Student: The target is tRNA pseudouridine synthase D from Enterobacterales.

Target sequence: MPNVFGIGGSNLQGRAALGANQYSGGADRNKRSFWLSAARSALFNQIVAERLKKADVNQVVDGDALQLAGRGSWFVATTEELAELQRRVNDKELMITAALPGCGEWGTQREALAFEQAAVAAETELQALLVREKVEAARRAMLLYPQQLSWNCGMTSP

Starting minibinder: SLRVMIIIPNELLEEHPDDPEVIQMAKELYREDPELFEKEVKRHAEILGDPGIIDRYLKIVQQ

Predicted starting complex, target first:
Amino acid sequence: MPNVFGIGGSNLQGRAALGANQYSGGADRNKRSFWLSAARSALFNQIVAERLKKADVNQVVDGDALQLAGRGSWFVATTEELAELQRRVNDKELMITAALPGCGEWGTQREALAFEQAAVAAETELQALLVREKVEAARRAMLLYPQQLSWNCGMTSP
Amino acid sequence: SLRVMIIIPNELLEEHPDDPEVIQMAKELYREDPELFEKEVKRHAEILGDPGIIDRYLKIVQQ
Repeated sequence: MPNVFGIGGSNLQGRAALGANQYSGGADRNKRSFWLSAARSALFNQIVAERLKKADVNQVVDGDALQLAGRGSWFVATTEELAELQRRVNDKELMITAALPGCGEWGTQREALAFEQAAVAAETELQALLVREKVEAARRAMLLYPQQLSWNCGMTSP
Repeated sequence: SLRVMIIIPNELLEEHPDDPEVIQMAKELYREDPELFEKEVKRHAEILGDPGIIDRYLKIVQQ
């Protein structure tokens, strides 16, 4: 049990990389990247799930990181702007984001940062893995359409 | 931990459901601790809001 294809504990990424070296070709060098991406997605999905429990899932909170629709940039919501920013989110000009946790600043501040950290507080091992492997924290726009999540898993047939 | 090792292939099965290595990894983890695997698959289904995940993933790992 100590080493199943790099699975386990503090050596997870090192063992996954060793397992990837058993494969031929270029696809194998991306195995570590897929593993780390899955760990980030697991934490992101937990943050989204906690946000969907809110009475108003589209409510902008103080310190939210808001992404301009169709762009990669985001900025931090301030208390003074919340009413205006709420209108822009409702009009789909801005997207609420959730963290892809990792090293460095998550991008949110104040209430929004506290919320994201609380949402994944129990996942200390996953967070430690991402920090140890130097994965940079990032933002990802939240997809608030449950149908799109269930239809696009690659297993559906029209 | 074993739980962390299960969480990652559950995410990978969602994005890469036909990858034979992801499937094999999930099968090995299910064999190691079926009850923990089922618990984490149910939690995964709740997080994603997709109860169909439970039957789909268990069919995959029970082959």

All structures and binding effects here are computed predictions, not measurements.

What does Glu14Arg/Asp33Asn do for the binder?

Tutor: It is expected to reduce affinity, so the starting design remains the incumbent. Neither original residue has a steady partner on the target. Arg14 only grazes target Asn45, Asn33 stays unengaged, and binder Pro9 shifts against target Trp35. These contacts don't explain the loss.

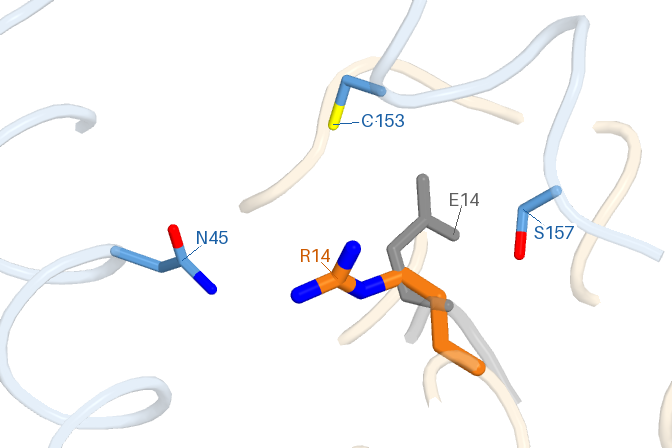
Glu14Arg near target Asn45, Cys153 and Ser157, with the old side chain gray, the new one orange and target residues blue. Each close-up shows one of several predicted models, with close polar atoms joined by dashes; the description keeps to bonds found in a majority of the models.

Student: What about Glu15Tyr/Glu28Val?

Tutor: Predicted affinity is far lower. In the incumbent, Glu15 brushes target Ser41 and Glu28 rests against target Phe5. The variant has no reliable bound arrangement, so its contacts are unknown and neither substitution can be singled out.

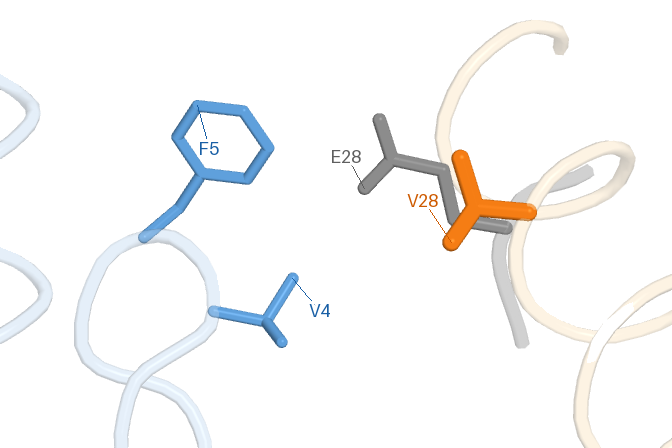
Glu28Val overlaid on the incumbent's pose, beside target Val4 and Phe5.

Student: And Val4Asn/Glu11Leu?

Tutor: That is expected to hurt greatly, and the binder's placement becomes uncertain. Val4 lies against target Glu125 and Leu126, while Glu11 fits along target Ala38, Ser41 and Ala42 and hydrogen-bonds to Asn45. Leucine's side chain cannot make that bond, and asparagine is more polar than valine, so either could contribute.

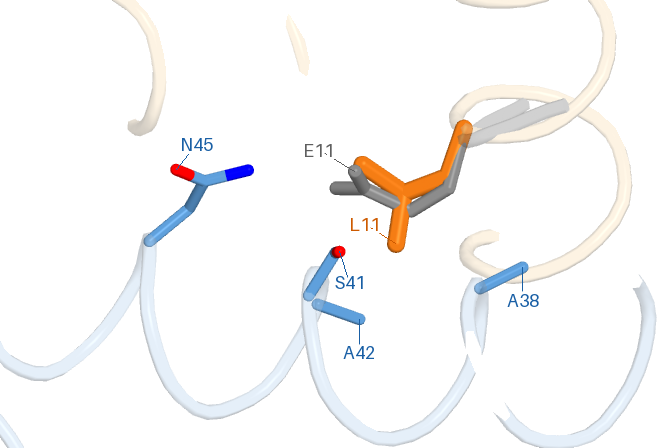
Glu11Leu overlaid on the incumbent's pose, with target Ala38, Ser41, Ala42 and Asn45.

Student: How does Arg43Lys/Ile47Gln fare?

Tutor: Predicted affinity drops sharply, with no dependable model of the complex. Arg43 hydrogen-bonds to target Gln46 and forms a salt bridge with Glu123, and Ile47 covers target Asn45 and Gln46. Lysine keeps the charge but changes the bonding geometry, and glutamine may make a poorer cover than hydrophobic isoleucine.

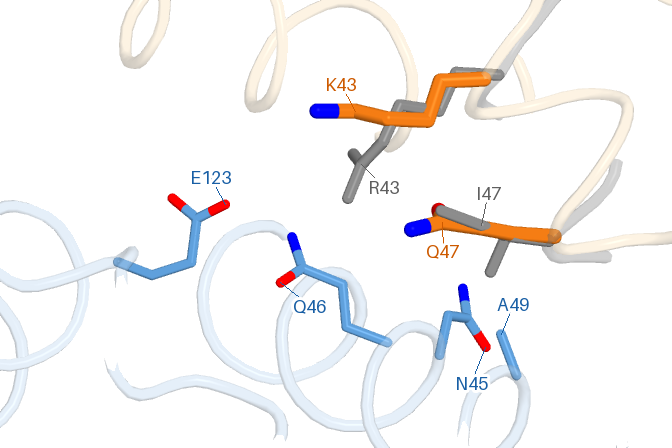
Arg43Lys/Ile47Gln with target Asn45, Gln46, Ala49 and Glu123.

Student: What happens with Ile47Met/Arg56Lys?

Tutor: It is expected to hurt. Met47 keeps isoleucine's partners and adds target Ala49, while position 56 stays off the interface. However, the binder shifts, parting its Glu11 from target Ala38 and its Leu48 from target Asn45. Those losses may outweigh the added reach.

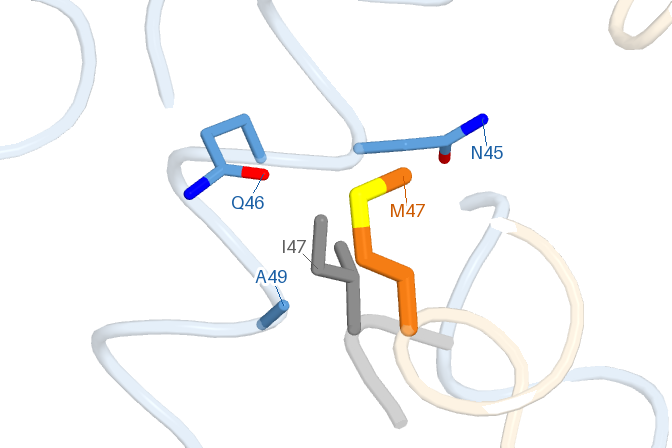
Ile47Met with target Asn45, Gln46 and Ala49.

Student: And Leu12Ala/Asp19Asn?

Tutor: This design is expected to enhance affinity and becomes the incumbent. Leu12 touches target Phe34 and Ala38, whereas Ala12 keeps only Phe34. Position 19, previously free, now skims that ring, and binder Val22 settles against target Phe34 and Trp35. A smaller residue 12 may let the binder reseat on this aromatic patch, though the substitutions aren't tested separately.

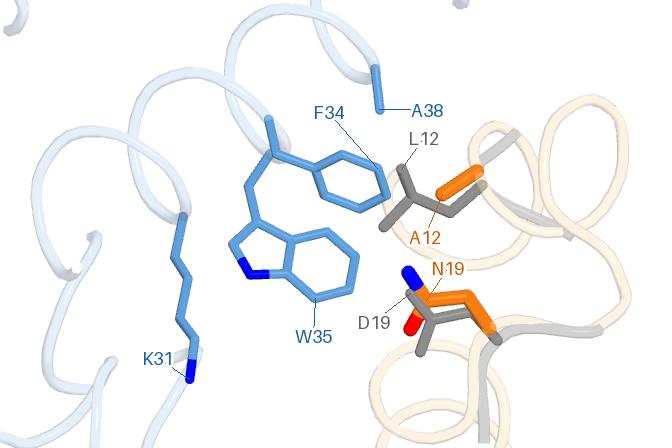
Leu12Ala/Asp19Asn with target Lys31, Phe34, Trp35 and Ala38.

Student: What does Val4Ala/Met25Leu/Glu28Ser do from there?

Tutor: Predicted affinity is lower. Ala4 still meets target Glu125, Leu25 keeps target Trp35 while trading Gly14 for Ile7, and Ser28 loses a faint contact with target Leu12. Binder Ile47 gains target Ala49. Shorter side chains may bury less surface, but no single cause is evident.

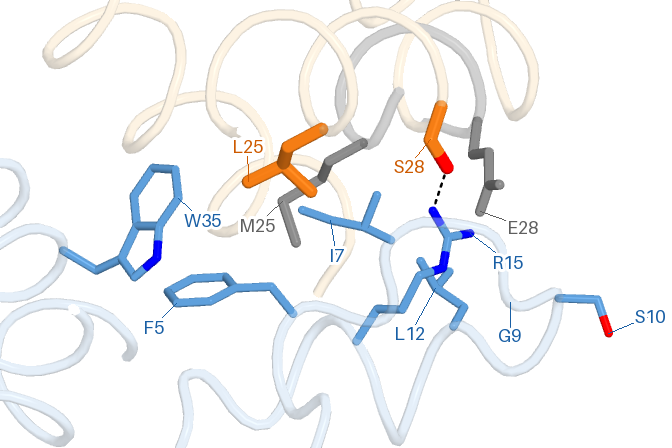
Met25Leu/Glu28Ser with target residues including Ile7, Leu12 and Trp35.

Student: How about Glu28Asp/Lys39Arg/His44Phe?

Tutor: It is expected to reduce affinity greatly. Position 28 loses its light touch on target Leu12, and positions 39 and 44 have no lasting target contact before or after. The binder moves, but the contacts don't account for so large a loss.

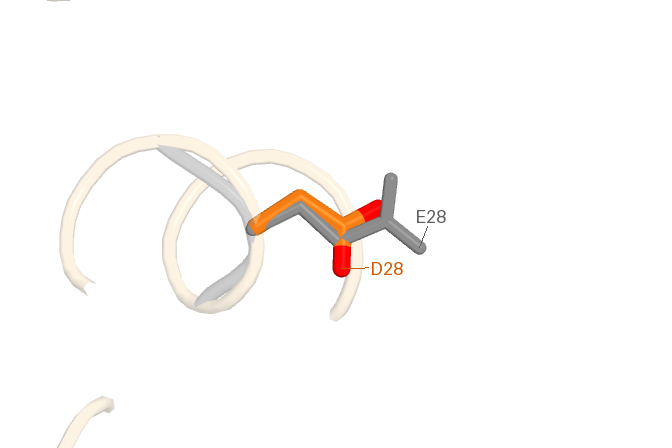
Glu28Asp, with the earlier binder overlaid on the new pose and no target residue close enough to draw.

Student: And Asn19Thr/Glu21Asp?

Tutor: Predicted affinity is much lower, and the binder cannot be placed reliably. Asn19 only brushes target Phe34, but Glu21 forms a salt bridge with target Lys31. Aspartate, one carbon shorter, might miss that lysine, although Thr19 could also be responsible.

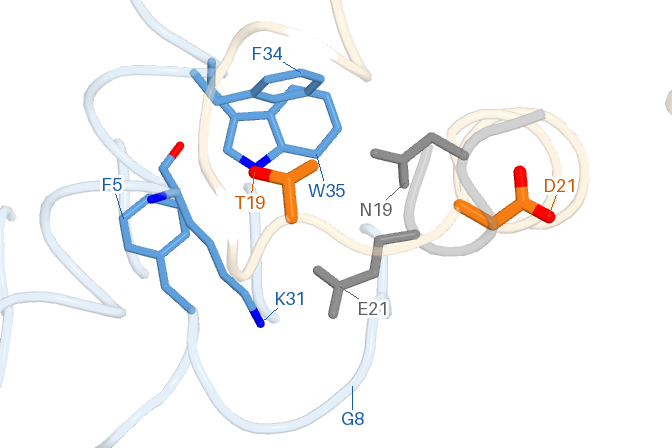
Asn19Thr/Glu21Asp overlaid on the incumbent's pose, near target Lys31, Phe34 and Trp35.

Student: What comes of Arg3Tyr/Glu11Leu?

Tutor: The pair is expected to hurt badly, leaving no trustworthy pose. Tyrosine cannot replace Arg3's salt bridge to target Glu123, nor leucine Glu11's hydrogen bond to target Asn45. Both designs containing Glu11Leu fare very poorly, which suggests the glutamate matters, though neither isolates it.

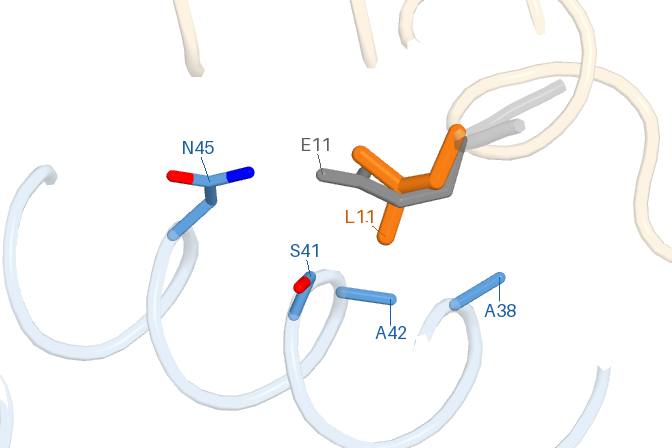
Glu11Leu superimposed on the incumbent's pose, beside target Ala38, Ser41, Ala42 and Asn45.

Student: What about Glu32Asp/Leu48Glu?

Tutor: Predicted affinity falls steeply, and the binding mode is unresolved. Glu32 has no steady partner, whereas Leu48 leans on target Asn45. Burying a charge there would mean stripping away its water, a plausible cost.

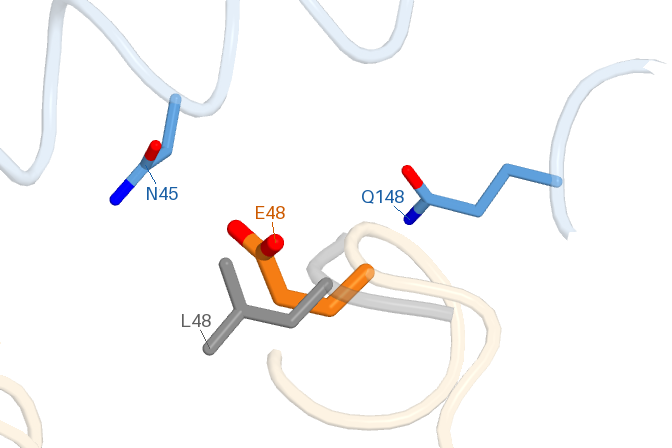
Leu48Glu overlaid on the incumbent's pose, with target Asn45 and Gln148.

Student: And Pro9Ala/Glu15Gln?

Tutor: This is expected to help, and both substitutions join the incumbent. Glu15 has no steady contact in the preceding incumbent, but Gln15 hydrogen-bonds to target Ser41. Ala9 grazes target Trp35 as proline does, and binder Met25 gains target Arg15. The amide can both donate and accept hydrogen bonds, and alanine generally suits a helix better than proline, so both may contribute.

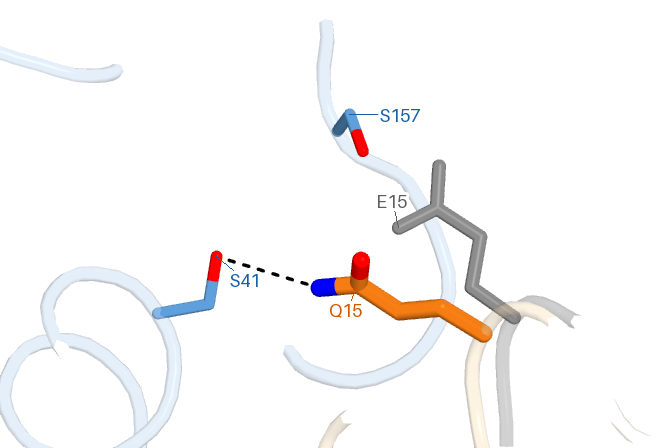
Glu15Gln with target Ser41 and Ser157.

Student: How does Val4His/Met5Glu compare?

Tutor: Predicted affinity is about the same, so the incumbent stays. His4 keeps valine's contact with target Glu125, adds a hydrogen bond to it and reaches Leu126. Met5 sits against target Ala16, whereas Glu5 only skims Arg15, Ala16 and Gly19. Binder Ile7 gains target Leu126 as binder Ala12 leaves target Phe34. Gains and losses may cancel.

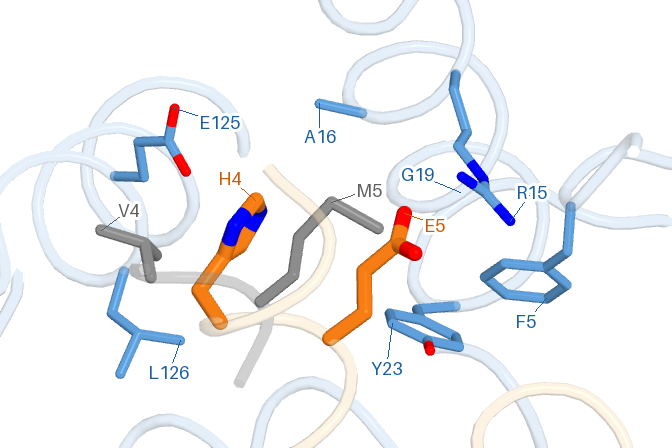
Val4His/Met5Glu with target residues including Arg15, Ala16, Gly19, Glu125 and Leu126.

Student: And Ile47Arg/Asp50Leu?

Tutor: That is expected to reduce affinity. Arg47 keeps target Gln46 but exchanges Asn45 for Ala49, and position 50 remains unengaged. Binder Leu48 also loses target Asn45, as in the Met47 design, which hints that this contact is worth keeping.

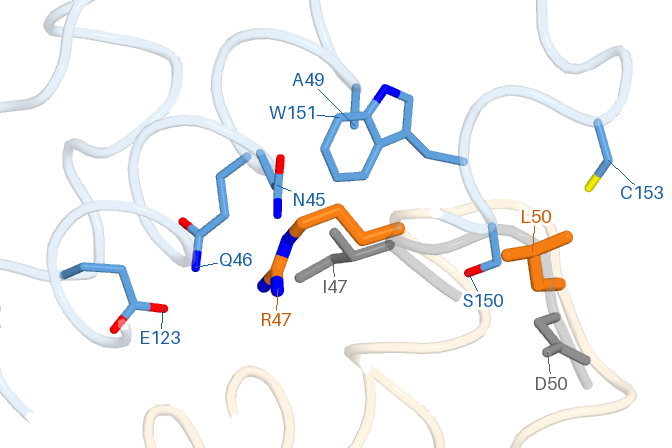
Ile47Arg/Asp50Leu with target residues including Asn45, Gln46, Ala49 and Glu123.

Student: What does Met5Trp/Arg43Ala do?

Tutor: It leaves predicted affinity essentially unchanged and isn't kept. Position 5 moves from target Ala16 to Phe5, while Ala43 gives up arginine's bonds to target Gln46 and Glu123. Either tryptophan's aromatic contact compensates, or Arg43 matters less than its bonds suggest.

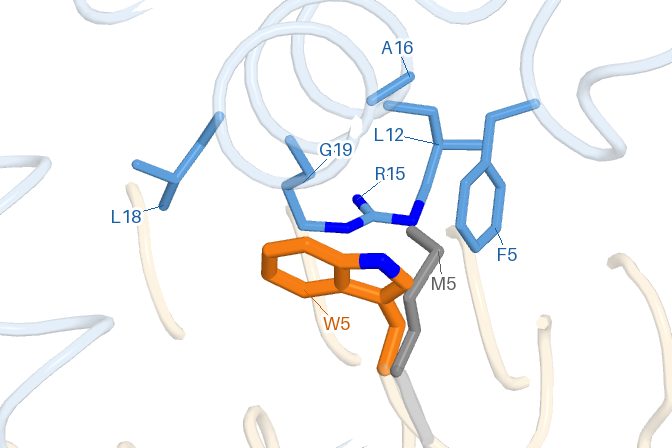
Met5Trp with target residues including Phe5, Leu12 and Ala16.

Student: What about Ile8Lys/Asn19Met/Gln24His?

Tutor: Predicted affinity is far lower, with no convincing complex. Ile8 nestles among target Trp35, Ala39 and Leu126, Asn19 lightly touches target Phe34, and Gln24 has no steady partner. A charge in Ile8's hydrophobic site is the likeliest problem, though three substitutions leave room for doubt.

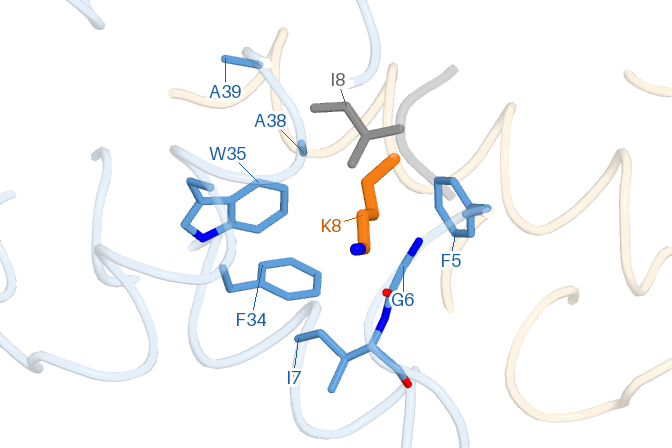
Ile8Lys overlaid on the incumbent's pose, near target Phe5, Trp35, Ala38 and Ala39.

Student: And Glu14Arg/Asn19Asp/Glu28Asp?

Tutor: Predicted affinity is higher, making this the incumbent. Position 14 goes from no steady contact to brushing target Asn45 and Thr156 through Pro158, while position 28 lets go of target Leu12. Restored Asp19 leaves target Phe34 and takes over the salt bridge to Lys31 from binder Glu21. Binder Gln15 adds a hydrogen bond to target Ser37, while binder Ala12 and Val22 lose target Phe34.

The new polar contacts may explain the gain. Glu14Arg and Glu28Asp each appear in an earlier, poorer design, so the accompanying residues seem to matter.

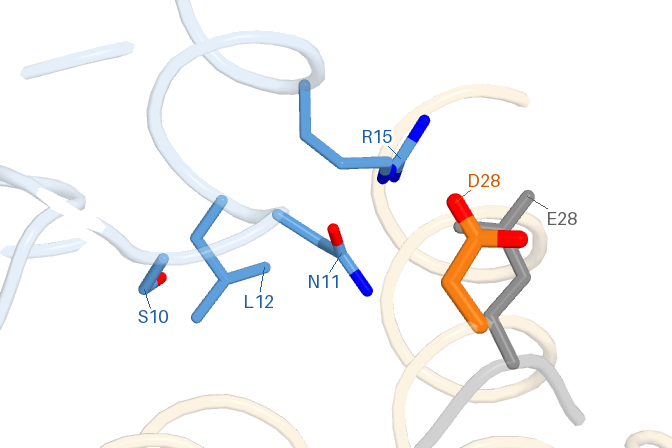
Glu28Asp with target Ser10, Asn11, Leu12 and Arg15.

Student: How does Arg14Phe/Arg56Glu fare?

Tutor: It is expected to hurt. Phe14 loses arginine's light contacts, and position 56 has none either way. Binder Glu21, Val22 and Arg43 regain their earlier links to target Lys31, Phe34 and Gln46, respectively. However, Gln15's bond to target Ser37 and Asp19's bridge to target Lys31 disappear, again suggesting that those are useful.

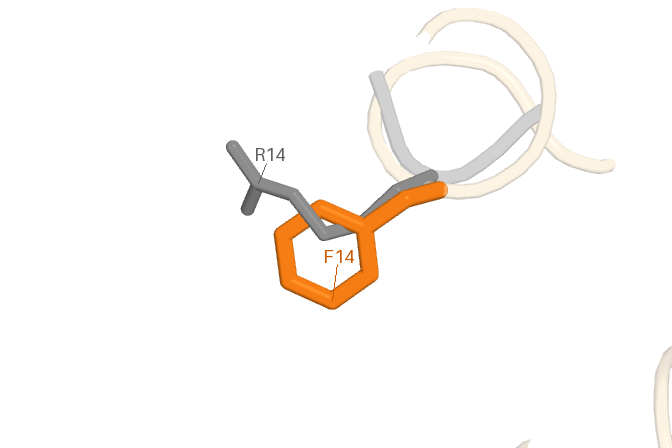
Arg14Phe, with the earlier binder overlaid on the new pose and no target residue close enough to draw.

Student: And His16Leu/Glu32His/Ile47Tyr?

Tutor: No real change in affinity is expected, so the incumbent stands. Leu16 meets target Phe34 as histidine does, His32 loses a faint touch on target Asn11, and Tyr47 keeps target Gln46 while swapping Asn45 for Ala49. Binder Ala12 regains target Phe34, perhaps offsetting Gln15's lost bond to target Ser37.

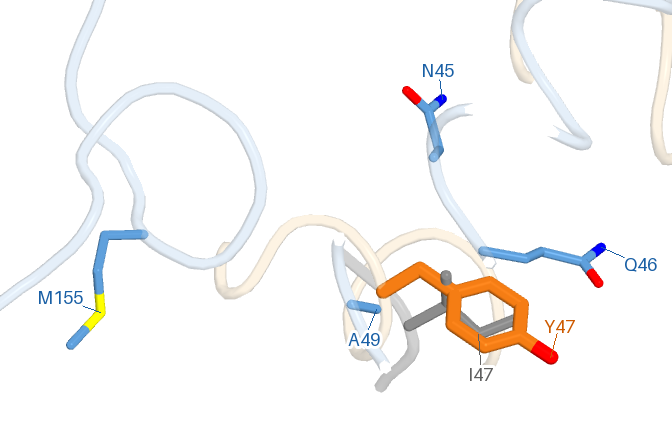
Ile47Tyr with target Asn45, Gln46, Ala49 and Met155.

Student: Which design is best overall?

Tutor: The one carrying Pro9Ala/Leu12Ala/Glu14Arg/Glu15Gln/Glu28Asp, with position 19 back to aspartate. Its predicted affinity is far higher than the starting design's, and its interface is modelled with confidence.

Final sequence: SLRVMIIIANEALRQHPDDPEVIQMAKDLYREDPELFEKEVKRHAEILGDPGIIDRYLKIVQQ

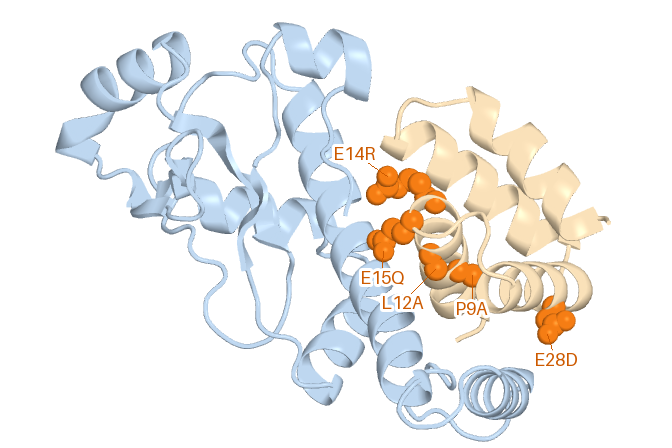
The final complex, with the target pale blue, the binder pale orange and side chains that differ from the start as orange spheres.

Student: So what does this target want from a binder?

Tutor: The predictions favor a hydrophobic cluster around target Trp35, supplied by binder Ile8, a small Ala12, Val22 and Met25, with His16 against target Phe34. Beside it they favor hydrogen-bonding side chains: Glu11 for target Asn45, and Gln15 for target Ser37 and Ser41. Complementary charges pair Asp19 with target Lys31, and Arg3 and Arg43 with target Glu123. Aliphatic Ile47 and Leu48 cover target Asn45.

Binder positions 4, 5, 16 and 43 tolerate change in some combinations, as does position 47 with tyrosine. Since every design changes several residues, the cautions are inferences: the predictions favor avoiding charge at binder positions 8 and 48, leucine at 11, a shorter acid at 21, and glutamine, methionine or arginine at 47.